Q: The target is a transcriptional regulator: MKVKMYGSTDSVSSAKAQRWLDNHQLIYQFVDLDKKQLTREEVAELCHLENVYVERLFIVWSTAFKKIQSDFSSNGEEQLLLLCKKHHHLLRRPLIIIDDVLFVGYNERLLEELILQD

The starting nanobody, numbered sequentially, is: QVQLVESGGGVVQPGRSLRLSCAASGFTLSDVASGWYRQAPGKQRELVAYINPSGDTTNYADSVKGRFTISRDNSKNTMYLQMNSLKPEDTAVYYCAAPGLSSSSYSFAHWGQGTQVTVSS

The two are predicted to dock like this:
């Protein structure tokens, strides 16, 4: 089981998710969303997951997102790539990838179901 | 390229101590949850000690609690296992483990080559 978590150290939901991972002794990679820039590999990972789109990955209801939304004339994958590259601080937190399946936010019930299948 | 190198194993008498080191290269240990595993001959590999990315959460197998301590030195990108009050049942090859970085890995496991610990009187 390959586990990667994108989050921030001062997000309550990220802390809950990290605690859940630690309690299950899952070895995982942590990516800090408060860093200045995501790597090209991180951008590609987020943008090429199945069933990903802007509203799933980003806090589209925020004032900060609404201020930049009119600057984008493109849709779909091109918009996702630009947002991940230029505005990763607007990503929802946490983002948890387990065996290439994306979980947005902390949902203990869905995570528990994954462990039962293991 | 990701590499984990264990060292510090040896042959010791019961009740003595050893300190294992796991030097990591090609990735940053404080970005990952990682741990120590051991495998005795004819047995399955078992988790011994676990440390999360920030280092503020550690977990241990019941058989080693109170005797073993996992730690990490981020400036050296090195993880440690302090093993006190060693018993013959601690005899095994010890491995450090970190998340797999290739797309073909289903588990955490980059593994080091292992270091042998033998506890005998």
């Amino acid at each position: 089981m390959k586990v990667k978590m994108y989050g921030s150290t001062d997000s309550v939901s990220s802390a809950k998710a990290q605690r859940w991972l630690d309690n299950h002794q899952l070895i995982y990679q942590f990516v800090d969303l408060d860093k200045k820039q995501l790597t090209r590999e991180e951008v590609a990972e987020l943008c090429h997951l199945e069933n990903v789109y802007v509203e799933r990955l980003f806090i589209v209801w925020s004032t900060a997102f609404k201020k930049i939304q009119s600057d984008f004339s493109s849709n779909g994958e091109e918009q996702l790539l630009l947002l991940c590259k230029k505005h990763h601080h607007l990503l929802r937190r946490p983002l948890i990838i387990i065996d290439d399946v994306l979980f947005v936010g902390y949902n203990e019930r869905l995570l528990e179901e994954l462990i039962l299948q293991d | 390229q990701v590499q984990l190198v264990e060292s510090g194993g040896g042959v010791v008498q019961p009740g003595r101590s050893l300190r294992l080191s796991c030097a990591a290269s090609g990735f940053t240990l404080s970005d990952v949850a990682s741990g120590w595993y051991r495998q005795a001959p004819g047995k399955q590999r078992e988790l011994v000690a676990y440390i999360n990315p920030s280092g503020d959460t550690t977990n241990y197998a019941d058989s080693v609690k109170g005797r073993f301590t996992i730690s990490r030195d981020n400036s050296k990108n090195t993880m440690y296992l302090q093993m006190n009050s060693l018993k013959p049942e601690d005899t095994a090859v010890y491995y450090c483990a970190a998340p797999g970085l290739s797309s073909s890995s289903y588990s955490f496991a980059h593994w080091g080559q292992g270091t042998q610990v033998t506890v005998s009187s």

A: All structures and outcomes here are computed predictions, with no experiment behind them.

Q: What does S103->L do in the binder's CDR3?

A: It is strongly disfavored by the calculation. The serine has no consistent target contact, yet with leucine the binder cannot be placed reliably. The contacts don't explain this.

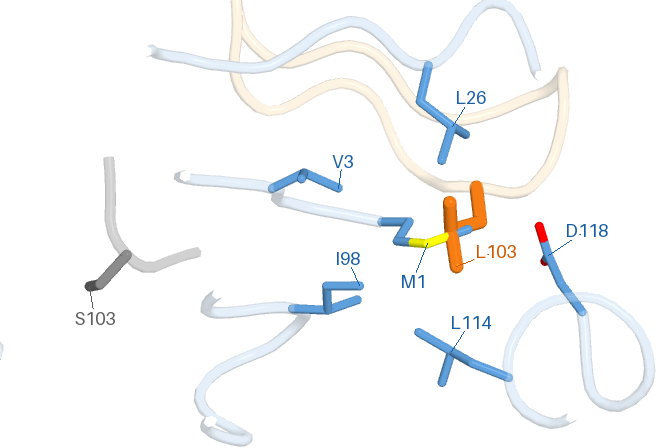
S103->L is overlaid on the earlier pose, with the old side chain gray, the new one orange and target residues, including M1, V3 and L26, blue. In every panel, a dashed line is a polar contact in that particular model; the text goes by what most predictions agree on, which may be fewer bonds.

Q: And N52->S, in CDR2?

A: By the score it is far inferior to the start. The asparagine rests against target D22 and hydrogen-bonds to it, while the mutant has no dependable pose. Serine may be too short to keep that bond.

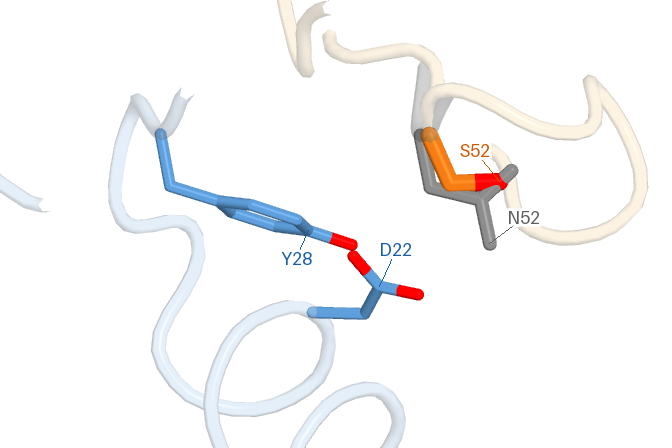
N52->S is shown with target D22 and Y28.

Q: How about Y50->R in CDR2 with F108->S in CDR3?

A: The pair is disfavored. Binder Y50 lies against target D22, Q25, L26 and I27, hydrogen-bonding to D22 and the L26 backbone, whereas F108 only grazes target M1. No convincing complex emerges after the change. Losing the tyrosine seems the likelier cause, but this trial cannot separate the mutations.

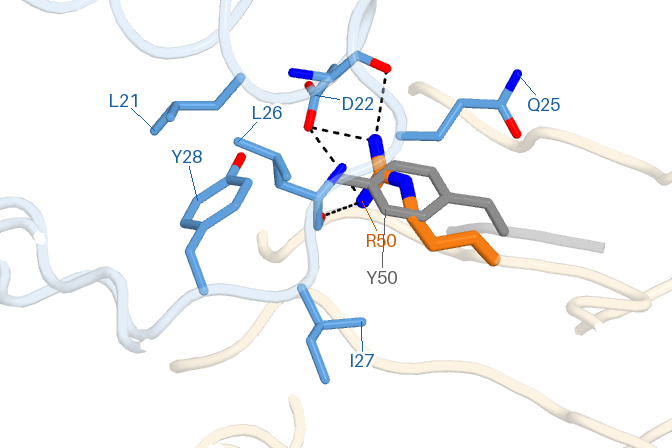
Y50->R appears near target D22, Q25, L26 and I27.

Q: What happens with A33->H, in CDR1?

A: The calculation strongly disfavors it. The alanine nestles against Y28 in a target strand, and their backbones share a hydrogen bond. With histidine the placement becomes uncertain, perhaps because a ring cannot fit where two backbones approach so closely.

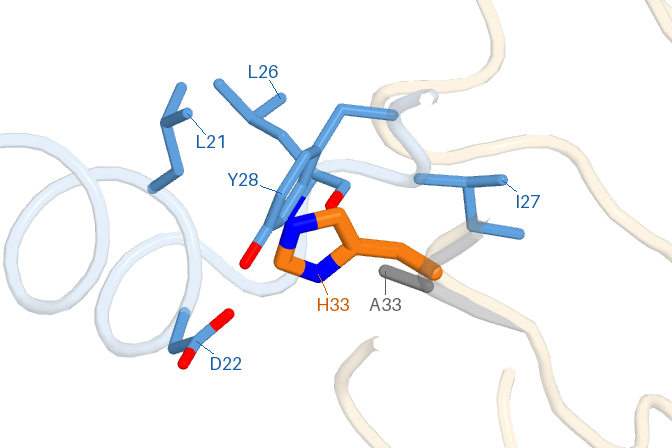
A33->H is overlaid on the earlier pose beside target I27 and Y28.

Q: And A33->T?

A: That is also far inferior. The alanine's pairing with target Y28 gives way to an unreliable pose, suggesting that even a small branched side chain is too much here.

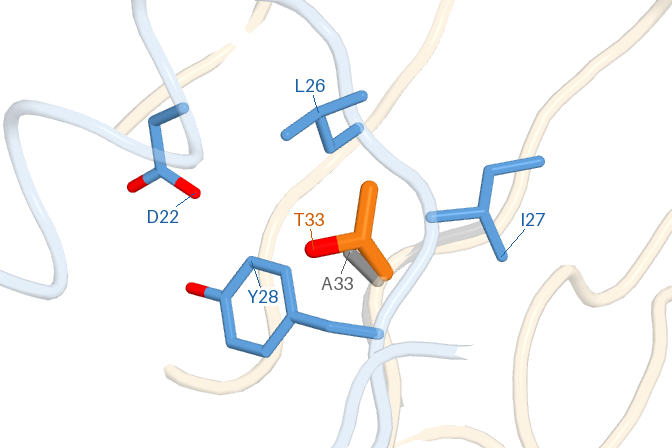
A33->T is laid onto the earlier pose near target L26, I27 and Y28.

Q: What about G100->A, in CDR3?

A: It is strongly favored and becomes the working design. Glycine has no lasting target contact, while alanine meets K2 in a target loop, although binder Y37 loses its contact with target I27. The methyl group adds a little packing surface and may also restrain a flexible CDR3.

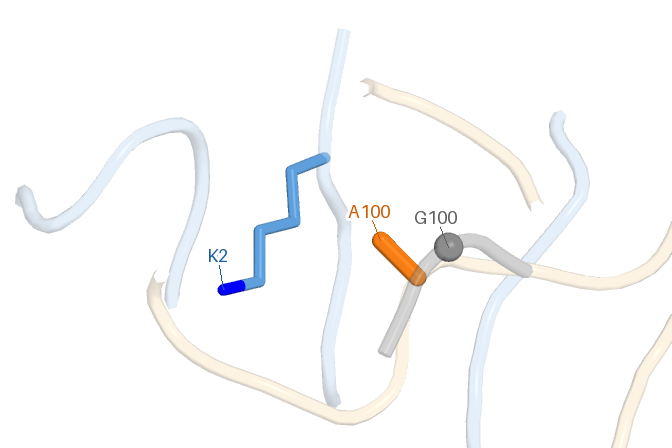
G100->A is shown with target K2.

Q: How does A33->F fare on that background?

A: It scores far below the working design. Alanine sits against target I27 and Y28 and keeps its backbone bond, but phenylalanine yields no trustworthy pose. Crowding is again a plausible reason.

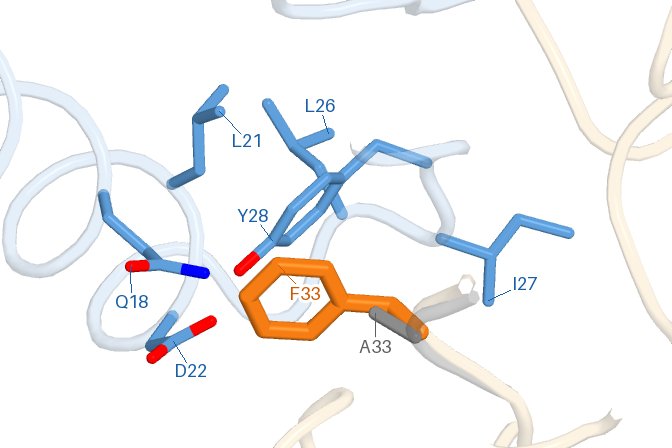
A33->F is overlaid on the earlier pose near target L21, I27 and Y28.

Q: What does Y50->M do?

A: This mutation is heavily disfavored, and the binder's placement becomes uncertain. Methionine is hydrophobic, but it lacks the flat ring and hydroxyl that probably let tyrosine cover target Q25 through I27 while hydrogen-bonding to D22 and L26.

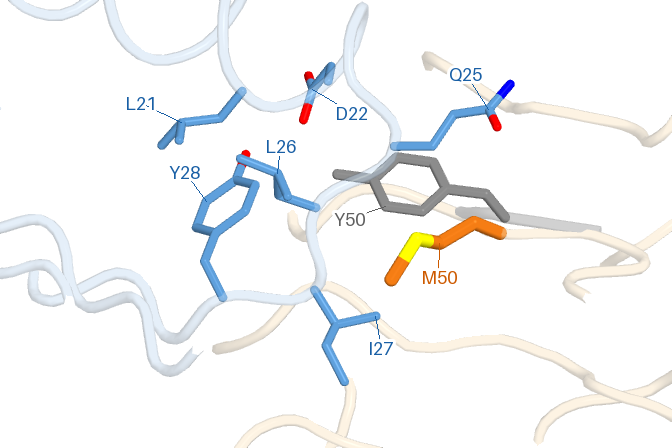
Y50->M is laid onto the earlier pose by target D22, Q25, L26 and I27.

Q: And S103->E?

A: The result is far inferior by the score. Serine and glutamate both just brush target K2. Elsewhere, binder F108 loses its packing against K2, while Y37 regains target I27. CDR3 may shift unfavorably, but the contacts at position 103 don't account for the drop.

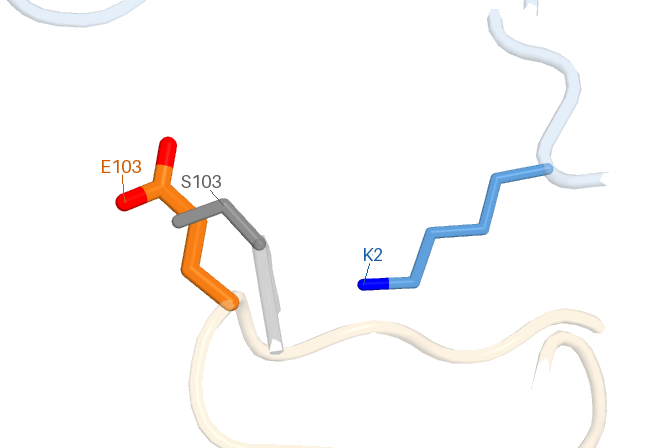
S103->E appears beside target K2.

Q: What if A33->S and Y50->R come together?

A: Together they are strongly disfavored. They alter both the alanine paired with target Y28 and the tyrosine bonded to target D22 and L26, leaving no credible pose. Arginine could in principle pair with D22, but neither trial containing it supports that idea. Neither mutation is isolated here.

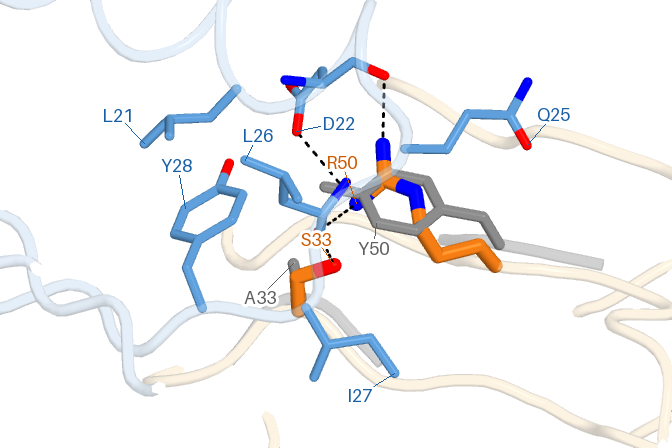
A33->S and Y50->R are shown with target D22, L26, I27 and Y28.

Q: How about Y50->I with S102->G, in CDR3?

A: That variant is inferior to the working design, and it docks differently. Isoleucine lies against target W61 instead of the tyrosine's patch around D22, and position 102 trades a faint contact with target K2 for one with target N51. Losing the tyrosine's hydrogen bonds may release the original pose, though the glycine could contribute.

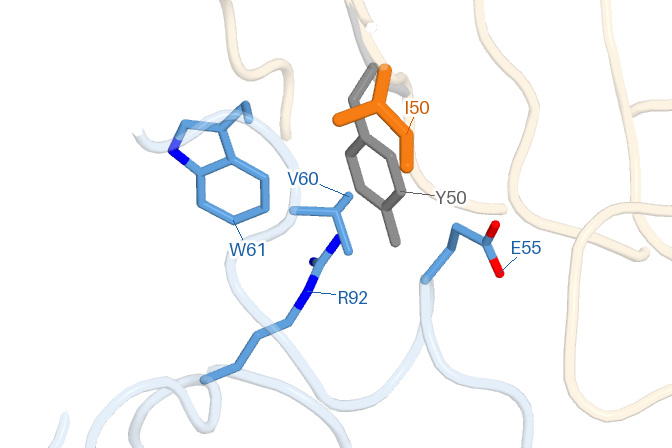
Y50->I is shown with the old binder laid onto the new pose, near target E55, V60, W61 and R92.

Q: And Y50->N alone?

A: The calculation disfavors it by a wide margin, finding no reliable pose. Asparagine can form hydrogen bonds, but it probably lacks the reach and surface that tyrosine offers target D22 and the adjoining loop.

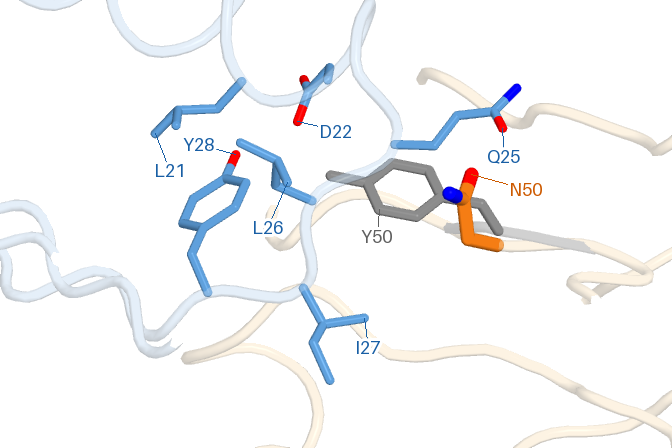
Y50->N is overlaid on the earlier pose near target D22, Q25, L26 and I27.

Q: What comes of S34->R, in CDR1?

A: It is about level by the score, so serine stays. Serine skims target I27, arginine finds no steady partner, and binder A100 loses its contact with target K2. That hints that the benefit of A100 goes beyond this particular contact.

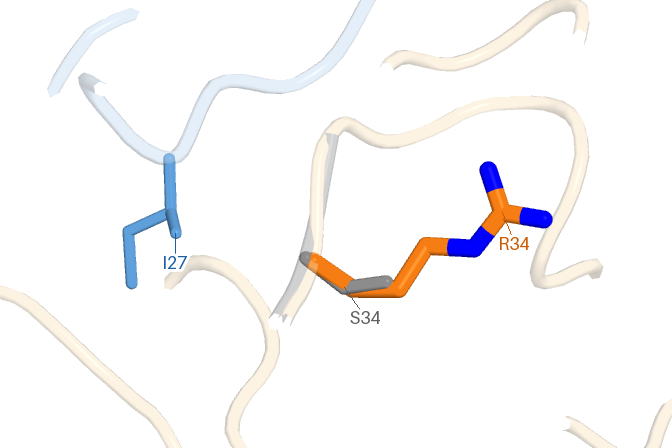
S34->R appears with target I27.

Q: And its neighbor, G35->E?

A: This one is far inferior. Glycine lightly touches target I27, and with glutamate no dependable complex is predicted. A charged side chain may be both too large and too polar beside that isoleucine.

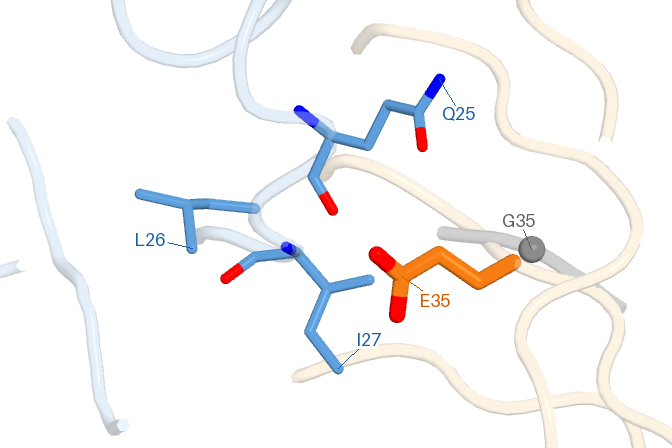
G35->E is laid onto the earlier pose beside target Q25, L26 and I27.

Q: What does T57->R do in CDR2?

A: It is favored and joins A100 in the working design. Threonine simply rests against D22 in a target helix. Arginine forms a salt bridge with D22 and lies against both it and target R19. The salt bridge and added packing probably outweigh repulsion from the nearby positive charge of R19.

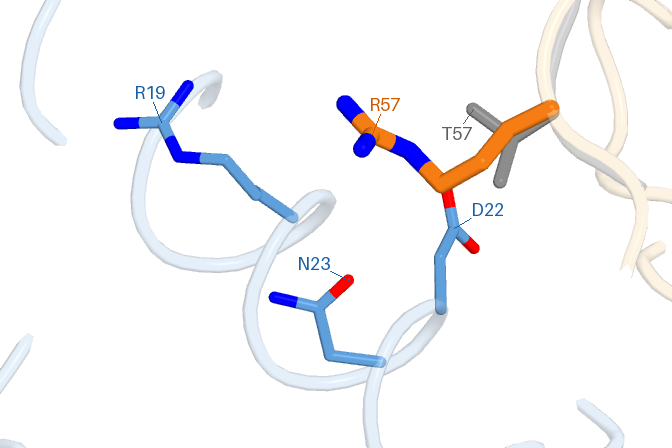
T57->R is shown with target R19, D22 and N23.

Q: How do S105->E and Y106->K fare together in CDR3?

A: The pair is superior by the score, and both are carried forward. Position 105 keeps its backbone hydrogen bond to target K2, and position 106 has no stable contact before or after. Binder L101 gains a backbone hydrogen bond to target K4, while S102 loses one to K2. The loop may settle better, but neither mutation can take the credit alone.

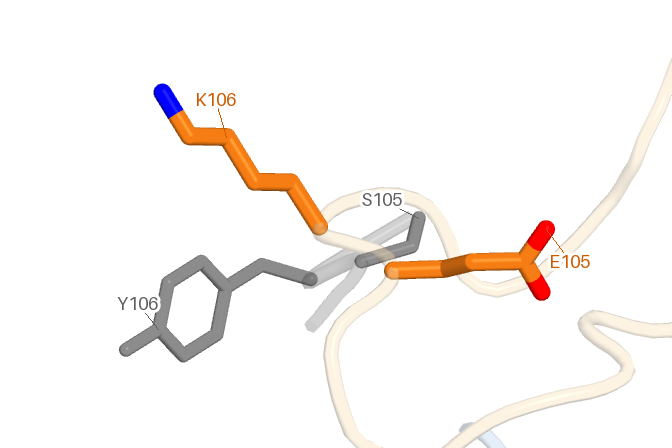
S105->E and Y106->K are shown with no target residue close enough to draw.

Q: And S34->M?

A: The score is essentially unchanged, and serine is retained. Methionine, like serine, only grazes target I27, so this position seems to contribute little.

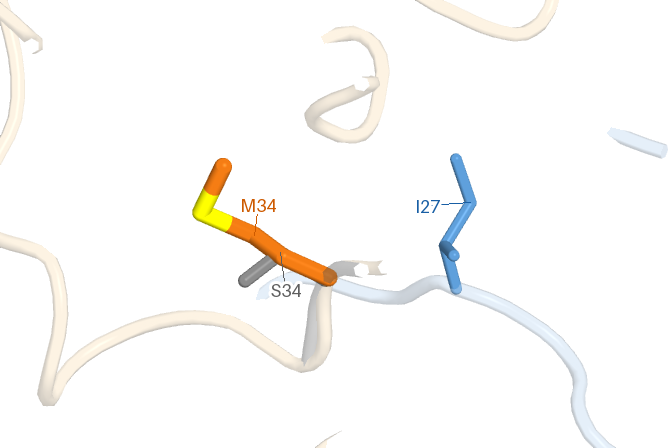
S34->M appears beside target I27.

Q: Which design ranks highest overall?

A: The one carrying G100->A, T57->R, S105->E and Y106->K, which is far superior to the start by the score and has a confidently predicted interface. Its sequence is: QVQLVESGGGVVQPGRSLRLSCAASGFTLSDVASGWYRQAPGKQRELVAYINPSGDRTNYADSVKGRFTISRDNSKNTMYLQMNSLKPEDTAVYYCAAPALSSSEKSFAHWGQGTQVTVSS

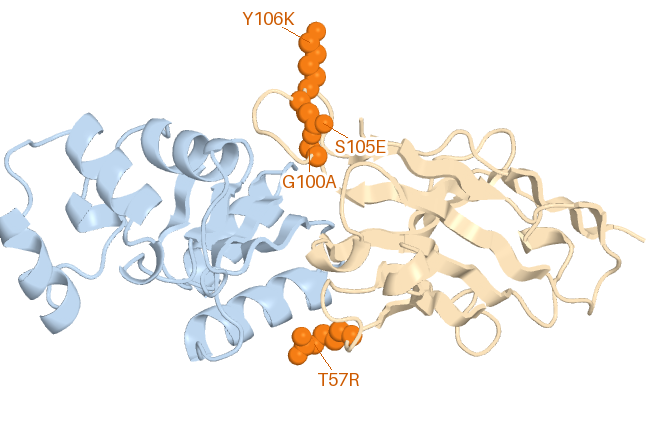
The whole final complex shows the target in pale blue and the binder in pale orange, with side chains that differ from the start as orange spheres.

Q: What does this target want from a binder?

A: The predictions favor backbone pairing of binder D31 and A33 with target F30 and Y28, with alanine kept at 33. They also favor a CDR2 gathered around target D22: tyrosine at 50 for its ring and hydroxyl, asparagine at 52 for a hydrogen bond, and arginine at 57 for a salt bridge.

In CDR3 they favor alanine over glycine at 100, serine at 103, and E105 with K106 as a pair. That loop offers backbone hydrogen bonds to target K2 and K4, while its P99 and F108 lie against target I27.

Binder position 34 tolerates arginine or methionine without gain. The changes to avoid, by these predictions, are larger side chains at 33, glutamate at 35, replacing the tyrosine at 50, serine at 52, and leucine or glutamate at 103.